# Editing an antibody Fv against an ArsR family transcriptional regulator from Nocardioidaceae

Target sequence: MHDPEHQRAADFFRTLGHPTRMRILELLAVRDHAVHEMLEALDAEPSNLSHQLAVLRRAGLVASRRQDGEVVYSATVPEASKLVAAARAIVGDLSGRGRA

Starting heavy (HC) and light (LC) variable domains, each numbered sequentially: VH: EVQLQESGPSLVKPSQTLSLTCSVTGDSITIYKYSWIRKFPGNKLEYMGYIIDGGKTYYHPSLKSRISITRDTSKNQYYLQLNSVTTEDTATYYCASSVEYVWGAGTTVTVSS VL: DIVLTQSPATLSVTPGDSVSLSCRASQSVSDFLHWYQQKSHESPRLLIKYASTLLSGIPSRFSGSGSGTDFTLSINSVETEDFGMYFCQQKNSKPYTFGGGTKLEIK

Folding the sequences together gives this model.
């Protein structure tokens, strides 16, 4: 019997399955960032960053607000950054098993 | 308050490699872009490239065959290496923090035989 | 490459004058245009980010305007410490480029 909850979780992982979106979630887990600050933390063009933020915003993982004439983003789901950290740890372990 | 300071030789011979160090205090170099920029005689500025989180780099296309930007996060330093220099590489070299908008004092490098 | 053309190349003024410096881009850079000041024997200092946002600690006599291709840096009532070079920079598209500069000098 297939569980709809697993399908929703799979869809959520697809949303996280982009390097720029993972990096955005890591940045916002530390603190809120203006769009301009995120551009200085990413190897991304402004239009690409705008697209990735829109994907995350539609998924409900980030929210935006206006503050002092700037658009500022925040993480809405702190657990998402913990998933990114766990994924990085697992990938690091898998890569390390091949060396010694 | 972030401070950056360039160090390295002031004179390099043609065909040699120019190597510079940027020492950064007041901020970690691990998250945001840290850049190399040079100013030629005659006040022309050129953005040479940057290093960013994960050690990823960007280089100006005209320099890509000769430039390398690296870092040592344990020393909070990042480096410029420019191979096969000519007299046209004579410039003042700056390191800069992109997010803090702060530049180092600059170091003048002359390439001559 | 996006070419930034600054005009005039030199602007000679008396302290107290109000001035405008132009930066024109060969194609749109949206608002990803920054203004720097460089005085003799100093590093460049950012004055204005993103066309119009004044950095903290920069005197309010400085302002920036424009978007797309046409940008202006304005200085109301120039003071003696304002003399030096002014550069615009775009960071909309790689390679990031600078204008040729405007020298602000005492008349």
């Amino acid at each position: 019997m297939h569980d709809p909850e697993h399908q929703r979780a799979a869809d959520f992982f697809r949303t996280l399955g982009h390097p720029t979106r993972m990096r955005i979630l890591e940045l916002l887990a530390v603190r809120d960032h203006a769009v301009h600050e995120m551009l200085e933390a990413l190897d991304a063009e402004p239009s690409n960053l705008s697209h990735q933020l829109a994907v995350l915003r539609r998924a409900g993982l980030v929210a935006s607000r206006r503050q002092d004439g700037e658009v500022v983003y925040s993480a809405t789901v702190p657990e998402a950054s913990k998933l990114v950290a766990a994924a990085r740890a697992i990938v690091g372990d898998l890569s390390g098993r091949g060396r010694a | 308050e972030v401070q950056l300071q360039e160090s390295g030789p002031s004179l390099v011979k043609p065909s040699q490699t120019l190597s510079l160090t940027c020492s950064v205090t007041g901020d970690s170099i691990t998250i945001y872009k840290y850049s190399w920029i040079r100013k030629f005689p005659g006040n022309k500025l050129e953005y040479m490239g940057y290093i960013i989180d994960g050690g990823k780099t960007y280089y100006h296309p005209s320099l890509k065959s000769r430039i390398s930007i690296t870092r040592d996060t344990s020393k909070n330093q990042y480096y410029l290496q420019l191979n096969s220099v000519t007299t046209e590489d004579t410039a003042t070299y700056y390191c800069a923090s992109s997010v803090e908008y702060v530049w180092g004092a600059g170091t003048t490098v002359t390439v001559s035989s | 490459d996006i070419v930034l053309t600054q005009s005039p190349a030199t602007l000679s003024v008396t302290p107290g004058d109000s001035v405008s410096l132009s930066c024109r881009a060969s194609q749109s850079v949206s608002d990803f245009l920054h203004w720097y000041q460089q005085k003799s024997h100093e590093s460049p200092r950012l004055l204005i980010k993103y066309a119009s946002t004044l950095l903290s600690g920069i005197p309010s006599r400085f302002s920036g305007s424009g978007s797309g291709t046409d940008f202006t840096l304005s200085i109301n009532s120039v003071e003696t410490e304002d003399f030096g070079m002014y550069f615009c920079q775009q960071k909309n598209s790689k390679p990031y480029t600078f204008g040729g500069g405007t020298k602000l000098e005492i008349k």

All structures and binding effects described here were computed rather than observed.

## 1. HC position 53

In simulations, the variant with glutamine in place of HC Asp53 bound far less favorably than the starting design, the initial reference. This CDR-H2 aspartate had packed against target Arg23 and formed a salt bridge with it. Neutral glutamine could not supply that charge pairing, which may explain why no reliable pose emerged.

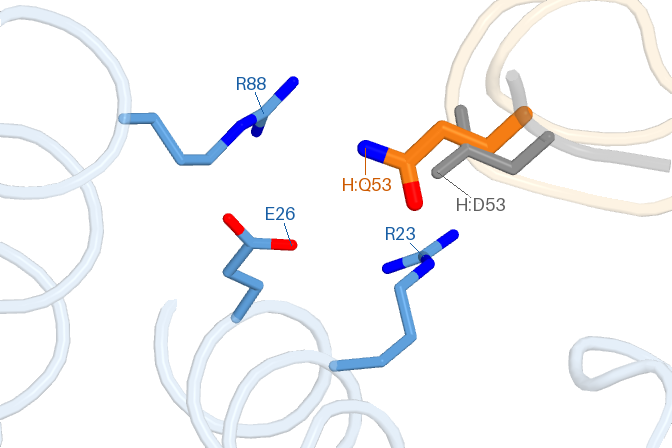
Glutamine in place of HC Asp53 near target Arg23, Glu26 and Arg88, with the old side chain gray, the new one orange and target residues blue. Only one of the repeated predictions is pictured each time, with dashes for its possible hydrogen bonds; the text counts only contacts that most of the models share.

## 2. HC positions 52 and 53, LC position 32

With asparagine in place of HC Ile52, glutamine in place of HC Asp53 and tryptophan in place of LC Phe32, the binder was predicted to bind better. The pose shifted. Asn52 exchanged packing on target Ala41 and Leu42 for a hydrogen bond to target Asp43, while Gln53 rested against target Arg23. In CDR-L1, the larger tryptophan ring covered target His36, Leu39 and Glu40, where phenylalanine had met Leu39 and Pro46. HC Lys33 also gained a salt bridge to target Asp43.

Gln53, unfavorable alone, was thus tolerated in this company, although neither partner edit could be credited individually. This variant became the reference.

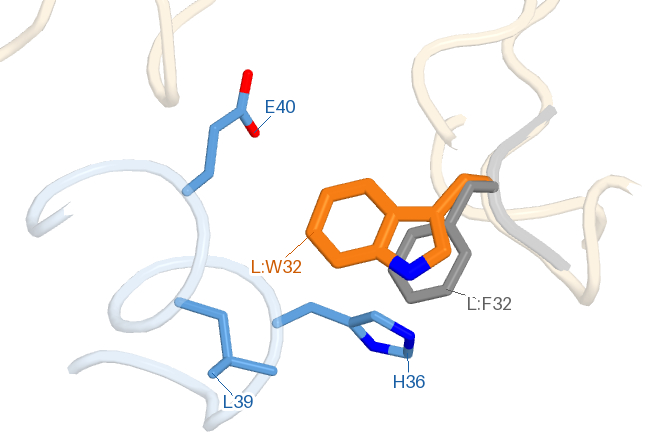
Tryptophan in place of LC Phe32 beside target His36, Leu39 and Glu40, with the old binder laid onto the new pose.

## 3. HC positions 52, 99 and 101

A variant with methionine in place of HC Asn52, alanine in place of HC Val99 and glutamate in place of HC Tyr101 was predicted to associate much less readily than the reference. Asn52 had hydrogen-bonded to target Asp43. In CDR-H3, Val99 had packed against target Glu37, Glu40 and Ala41, and Tyr101 had hydrogen-bonded to Glu40. No dependable pose was found, perhaps because the edits removed polar contacts, reduced packing and brought negative charge toward an acidic surface.

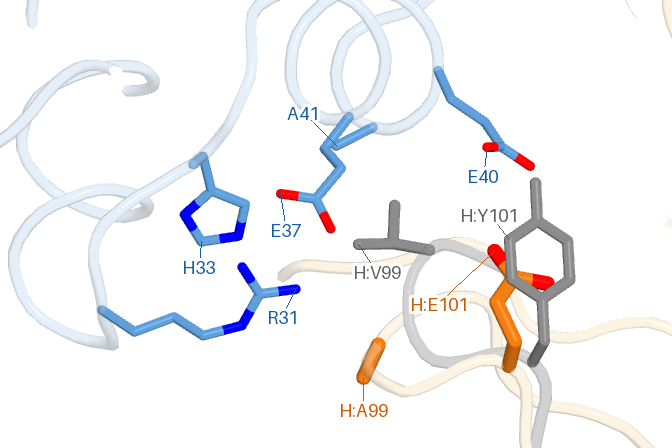
Alanine in place of HC Val99 and glutamate in place of HC Tyr101, laid onto the earlier pose near target Glu37, Glu40 and Ala41.

## 4. HC position 32

Phenylalanine in place of HC Tyr32 seemed to hurt predicted binding severely. This CDR-H1 tyrosine had packed against target Leu27 and Ala41 and hydrogen-bonded to target His33. The variant lacked only the hydroxyl yet could not be placed with confidence, suggesting that the site needed a polar tip as well as a ring.

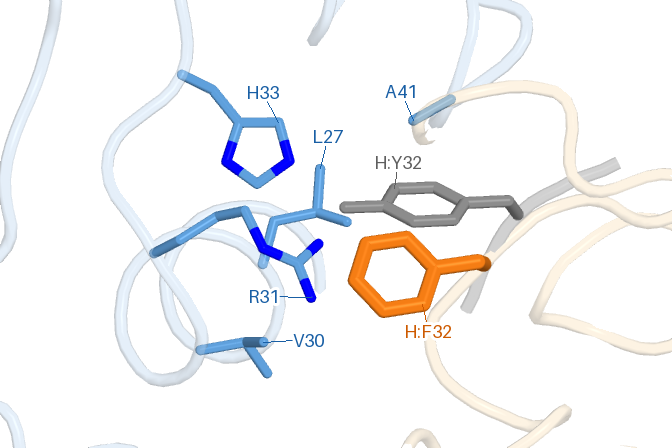
Phenylalanine in place of HC Tyr32 near target Leu27, His33 and Ala41.

## 5. HC position 99

Leucine in place of HC Val99 made the modelled binding far worse. Valine had fitted against target Glu37, Glu40 and Ala41, but leucine kept only Glu37, and HC Tyr32 lost its packing on target Ala41. New hydrogen bonds from HC Tyr50 and LC Tyr50 did not compensate. The longer side chain probably fitted this stretch of helix poorly.

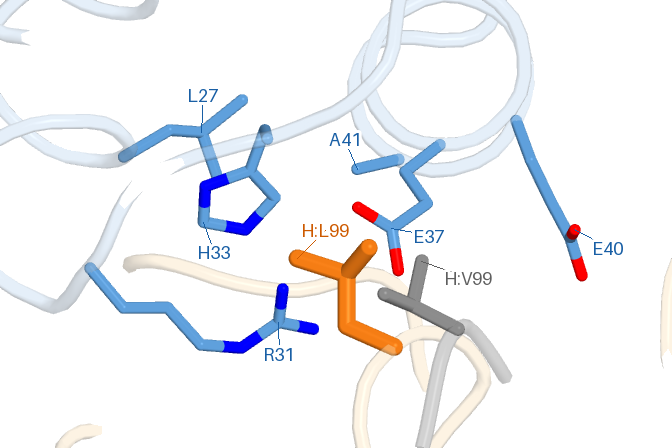
Leucine in place of HC Val99 near target Glu37, Glu40 and Ala41.

## 6. HC position 101

Phenylalanine in place of HC Tyr101 was roughly neutral for predicted binding. The hydrogen bond to target Glu40 disappeared, leaving the ring only grazing that residue. Elsewhere, HC Tyr50 gained a hydrogen bond to target Asp43 and LC Thr53 lost one to target Glu70. Unlike the hydroxyl of HC Tyr32, this one appeared dispensable. The reference was kept.

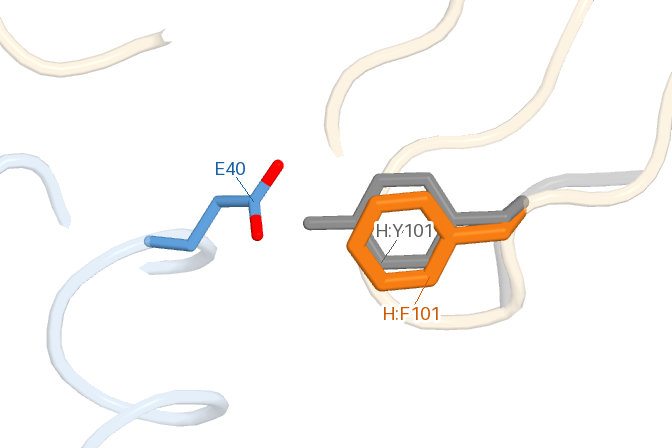
Phenylalanine in place of HC Tyr101 beside target Glu40.

## 7. HC position 53

The simulated complex with histidine in place of HC Gln53 was more favorable than the reference. Glutamine had only packed against target Arg23, whereas histidine both packed and formed a hydrogen bond. A neutral imidazole can lie against arginine and accept a hydrogen bond from it, which may explain the gain. HC Tyr32 also added packing on target His33, and HC Tyr50 bonded to target Asp43. This variant became the reference.

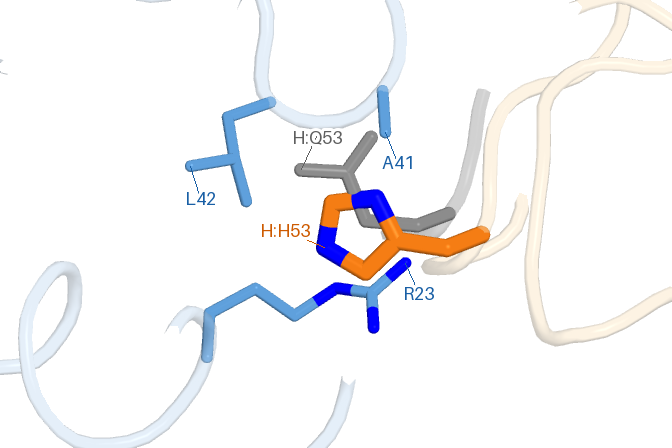
Histidine in place of HC Gln53 near target Arg23, Ala41 and Leu42.

## 8. HC position 100, LC positions 50 and 53

With glutamine in place of HC Glu100, aspartate in place of LC Tyr50 and glutamine in place of LC Thr53, the binder was expected to bind much worse. Neutralizing HC position 100 removed its salt bridge to target Arg31. In CDR-L2, Asp50 still packed on target His36 but lost the tyrosine's hydrogen bond to Glu40 and sat near the like-charged target Glu70. LC Gln53 merely packed against Glu70, to which threonine had hydrogen-bonded. Poorer charge matching was a plausible cause, though no edit was isolated.

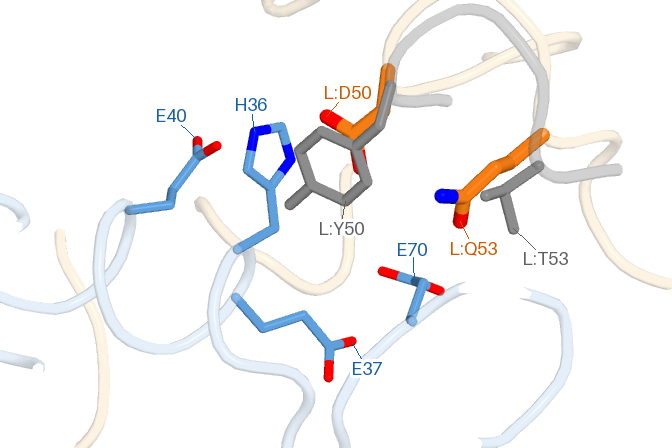
Aspartate in place of LC Tyr50 and glutamine in place of LC Thr53 near target His36, Glu40 and Glu70.

## 9. HC positions 52, 99 and 101

A variant with isoleucine in place of HC Asn52, isoleucine in place of HC Val99 and arginine in place of HC Tyr101 associated far less readily in the model. Ile52 packed on target Leu42, where asparagine had only brushed Asp43. Ile99, like leucine earlier, kept target Glu37 but lost Glu40 and Ala41, again suggesting a space suited to valine. Arg101 found no lasting partner despite its positive charge, giving up the tyrosine's contacts with target Glu40. Target Asp43 traded its salt bridge with HC Lys33 for bridges with HC Lys56 and LC Lys94.

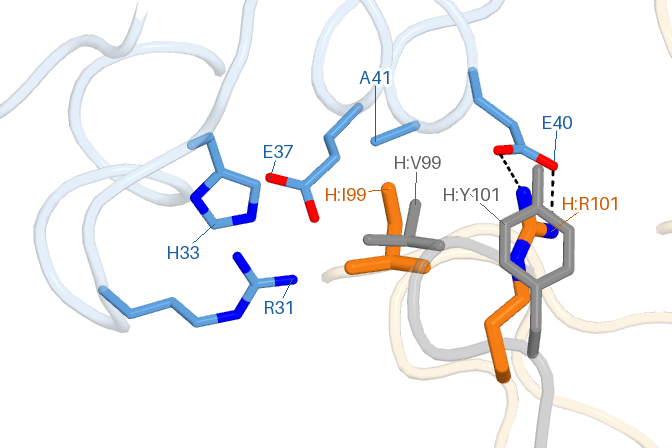
Isoleucine in place of HC Val99 and arginine in place of HC Tyr101 near target Glu37, Glu40 and Ala41.

## 10. HC positions 32 and 50, LC positions 31 and 50

Lysine in place of HC Tyr32, glycine in place of HC Tyr50, asparagine in place of LC Asp31 and proline in place of LC Tyr50 together appeared very harmful to predicted binding. In that order, the original residues had hydrogen-bonded to target His33, Asp43, His36 and Glu40. Removing the tyrosines also took away aromatic packing in both chains. The resulting pose was too uncertain to apportion the loss.

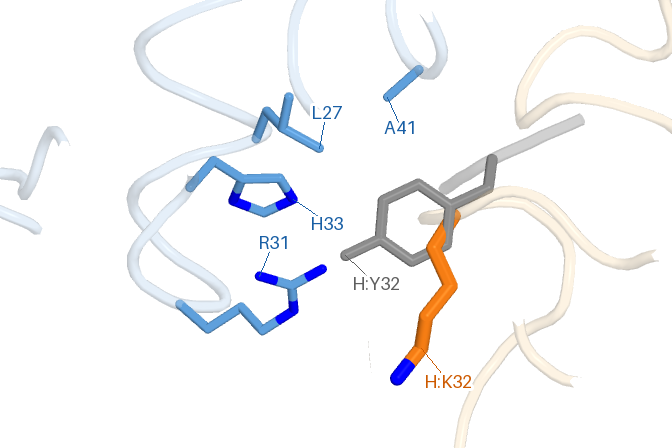
Lysine in place of HC Tyr32 near target Leu27, His33 and Ala41.

## 11. HC positions 54 and 100, LC positions 31 and 91

Aspartate in place of HC Gly54, aspartate in place of HC Glu100, threonine in place of LC Asp31 and isoleucine in place of LC Lys91 together improved the computed binding. HC position 54 made no lasting target contact before or after. Asp100 preserved the salt bridge to target Arg31, although it lay near the like-charged target Glu37, and LC Thr31 preserved the hydrogen bond to target His36. In CDR-L3, Ile91 replaced a salt bridge to target Glu40 with packing.

Elsewhere, HC Ile31 gained packing on target Leu27 and LC Tyr50 on target Glu37, while HC Tyr32, Tyr50 and Ser98 gave up contacts. These mixed changes did not clearly explain the gain. All four edits were carried into the new reference.

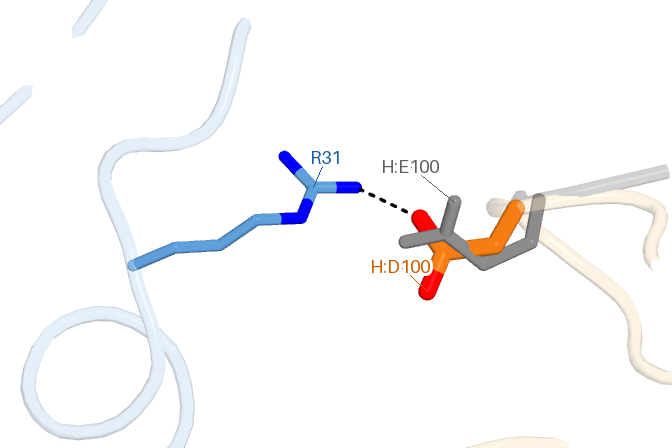
Aspartate in place of HC Glu100 beside target Arg31.

## 12. HC position 52, LC positions 31, 32 and 91

In simulations, the variant with serine in place of HC Asn52, valine in place of LC Thr31, tyrosine in place of LC Trp32 and leucine in place of LC Ile91 bound far less favorably. No trustworthy pose emerged. Serine might have been too short to reach target Asp43, and valine lacked a hydroxyl for target His36. The other edits reshaped side chains that had packed on target His36, Leu39 and Glu40, so several modest changes may have added up.

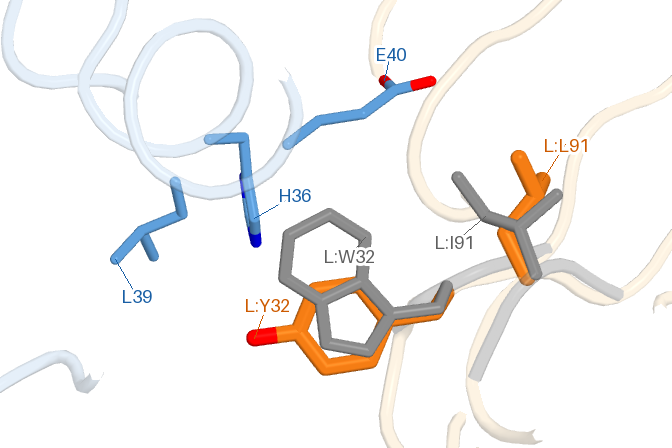
Tyrosine in place of LC Trp32 and leucine in place of LC Ile91, laid onto the earlier pose near target His36, Leu39 and Glu40.

## 13. HC position 33

With serine in place of HC Lys33, the binder was predicted to bind much worse. This CDR-H1 lysine had hydrogen-bonded to the backbone of target Glu40 and formed a salt bridge with target Asp43. Serine offered neither the reach nor the charge, and the loss of a convincing pose suggested that lysine anchored the interface.

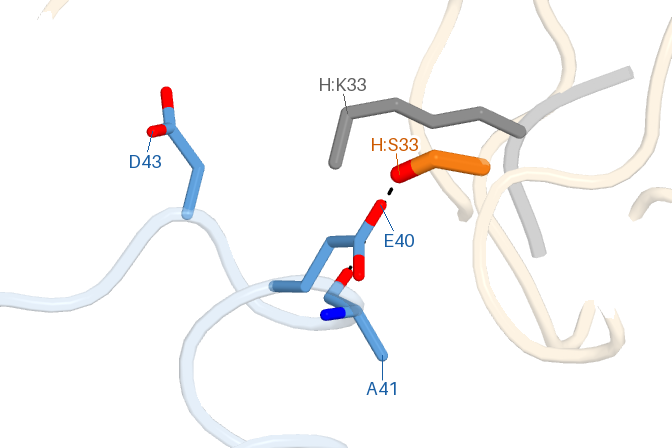
Serine in place of HC Lys33 near target Glu40, Ala41 and Asp43.

## 14. HC positions 32 and 98, LC position 50

A variant with tryptophan in place of HC Tyr32, proline in place of HC Ser98 and isoleucine in place of LC Tyr50 was expected to associate far less readily. Its placement on the target was unresolved. The edits removed the tyrosines that had hydrogen-bonded to target His33 and Glu40 and packed against the nearby helices. Ser98 had scarcely met target Glu40, but proline could have distorted CDR-H3.

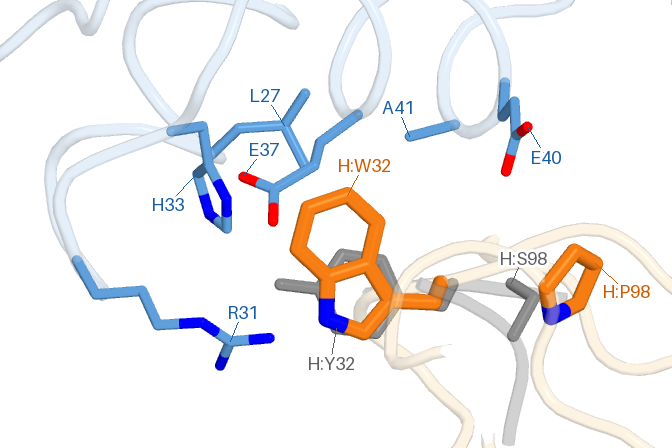
Tryptophan in place of HC Tyr32 and proline in place of HC Ser98 near target Leu27, His33, Glu40 and Ala41.

## 15. HC positions 53, 54 and 100, LC position 31

Glutamine in place of HC His53, glycine in place of HC Asp54, leucine in place of HC Asp100 and aspartate in place of LC Thr31 together seemed to weaken modelled binding greatly. Gln53 only skimmed target Arg23, where histidine had packed, and Leu100 could not form the salt bridge to target Arg31. HC Ile31 also lost contact with target Arg23 and Leu27. Gly54 remained without a steady partner, and LC Asp31 still bonded to target His36. Weaker engagement of the target arginines was a likely contributor.

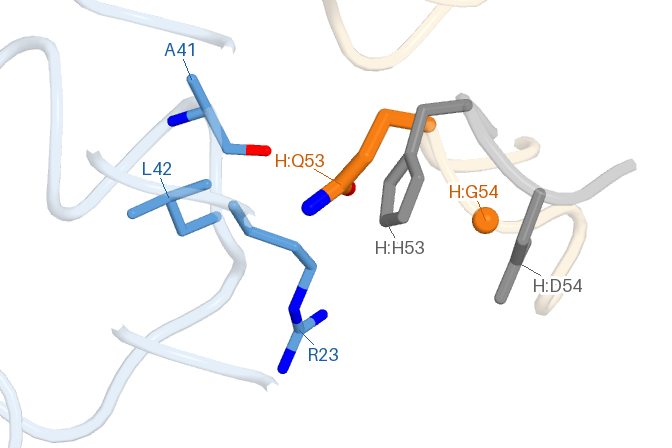
Glutamine in place of HC His53 and glycine in place of HC Asp54 near target Arg23, Ala41 and Leu42.

## 16. HC positions 32, 33 and 101, LC position 31

Aspartate in place of HC Tyr32, glycine in place of HC Lys33, histidine in place of HC Tyr101 and valine in place of LC Thr31 made the predicted binding far worse. The original residues had hydrogen-bonded to target His33, Glu40 and His36, and Lys33 had paired with target Asp43. The lack of a reliable pose was consistent with the earlier single edits at HC positions 32 and 33.

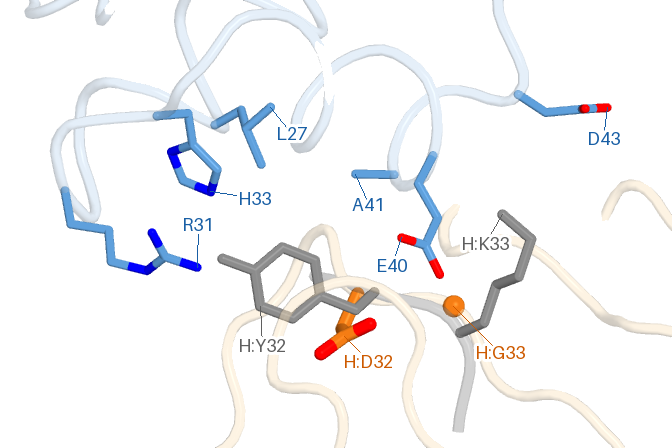
Aspartate in place of HC Tyr32 and glycine in place of HC Lys33 near target Leu27, His33, Glu40 and Asp43.

## What the predictions favored

The best design was variant 11, which had a confidently modelled interface and was predicted to bind far better than the start. It carried the new residues Asn52, His53, Asp54 and Asp100 in HC, and Thr31, Trp32 and Ile91 in LC.

Final sequence: VH: EVQLQESGPSLVKPSQTLSLTCSVTGDSITIYKYSWIRKFPGNKLEYMGYINHDGKTYYHPSLKSRISITRDTSKNQYYLQLNSVTTEDTATYYCASSVDYVWGAGTTVTVSS VL: DIVLTQSPATLSVTPGDSVSLSCRASQSVSTWLHWYQQKSHESPRLLIKYASTLLSGIPSRFSGSGSGTDFTLSINSVETEDFGMYFCQQINSKPYTFGGGTKLEIK

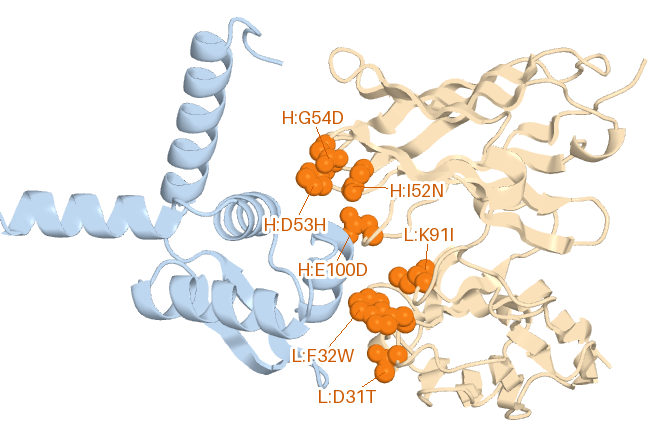
The final complex, with the target pale blue, the binder pale orange and side chains that differ from the start as orange spheres.

Single edits gave the clearest guidance. The predictions favored tyrosine at HC 32, packing on target Leu27 and Ala41 and bonding to His33; lysine at HC 33, reaching target Asp43 and the Glu40 backbone; and compact valine at HC 99, against target Glu37, Glu40 and Ala41. Histidine was preferred to glutamine at HC 53, beside target Arg23, while HC 101 accepted either tyrosine or phenylalanine.

Combined edits pointed less firmly to an acid at HC 100 for target Arg31, asparagine at HC 52 for target Asp43, and a hydrogen-bonding side chain at LC 31 for target His36. They also supported aromatic packing from LC Trp32 and LC Tyr50 around target His36, with LC Ile91 against target Glu40.

The predictions argued against removing the hydroxyl of HC Tyr32, shortening HC Lys33 or enlarging HC Val99, and more tentatively against neutralizing HC 100 or placing an acid near target Glu70.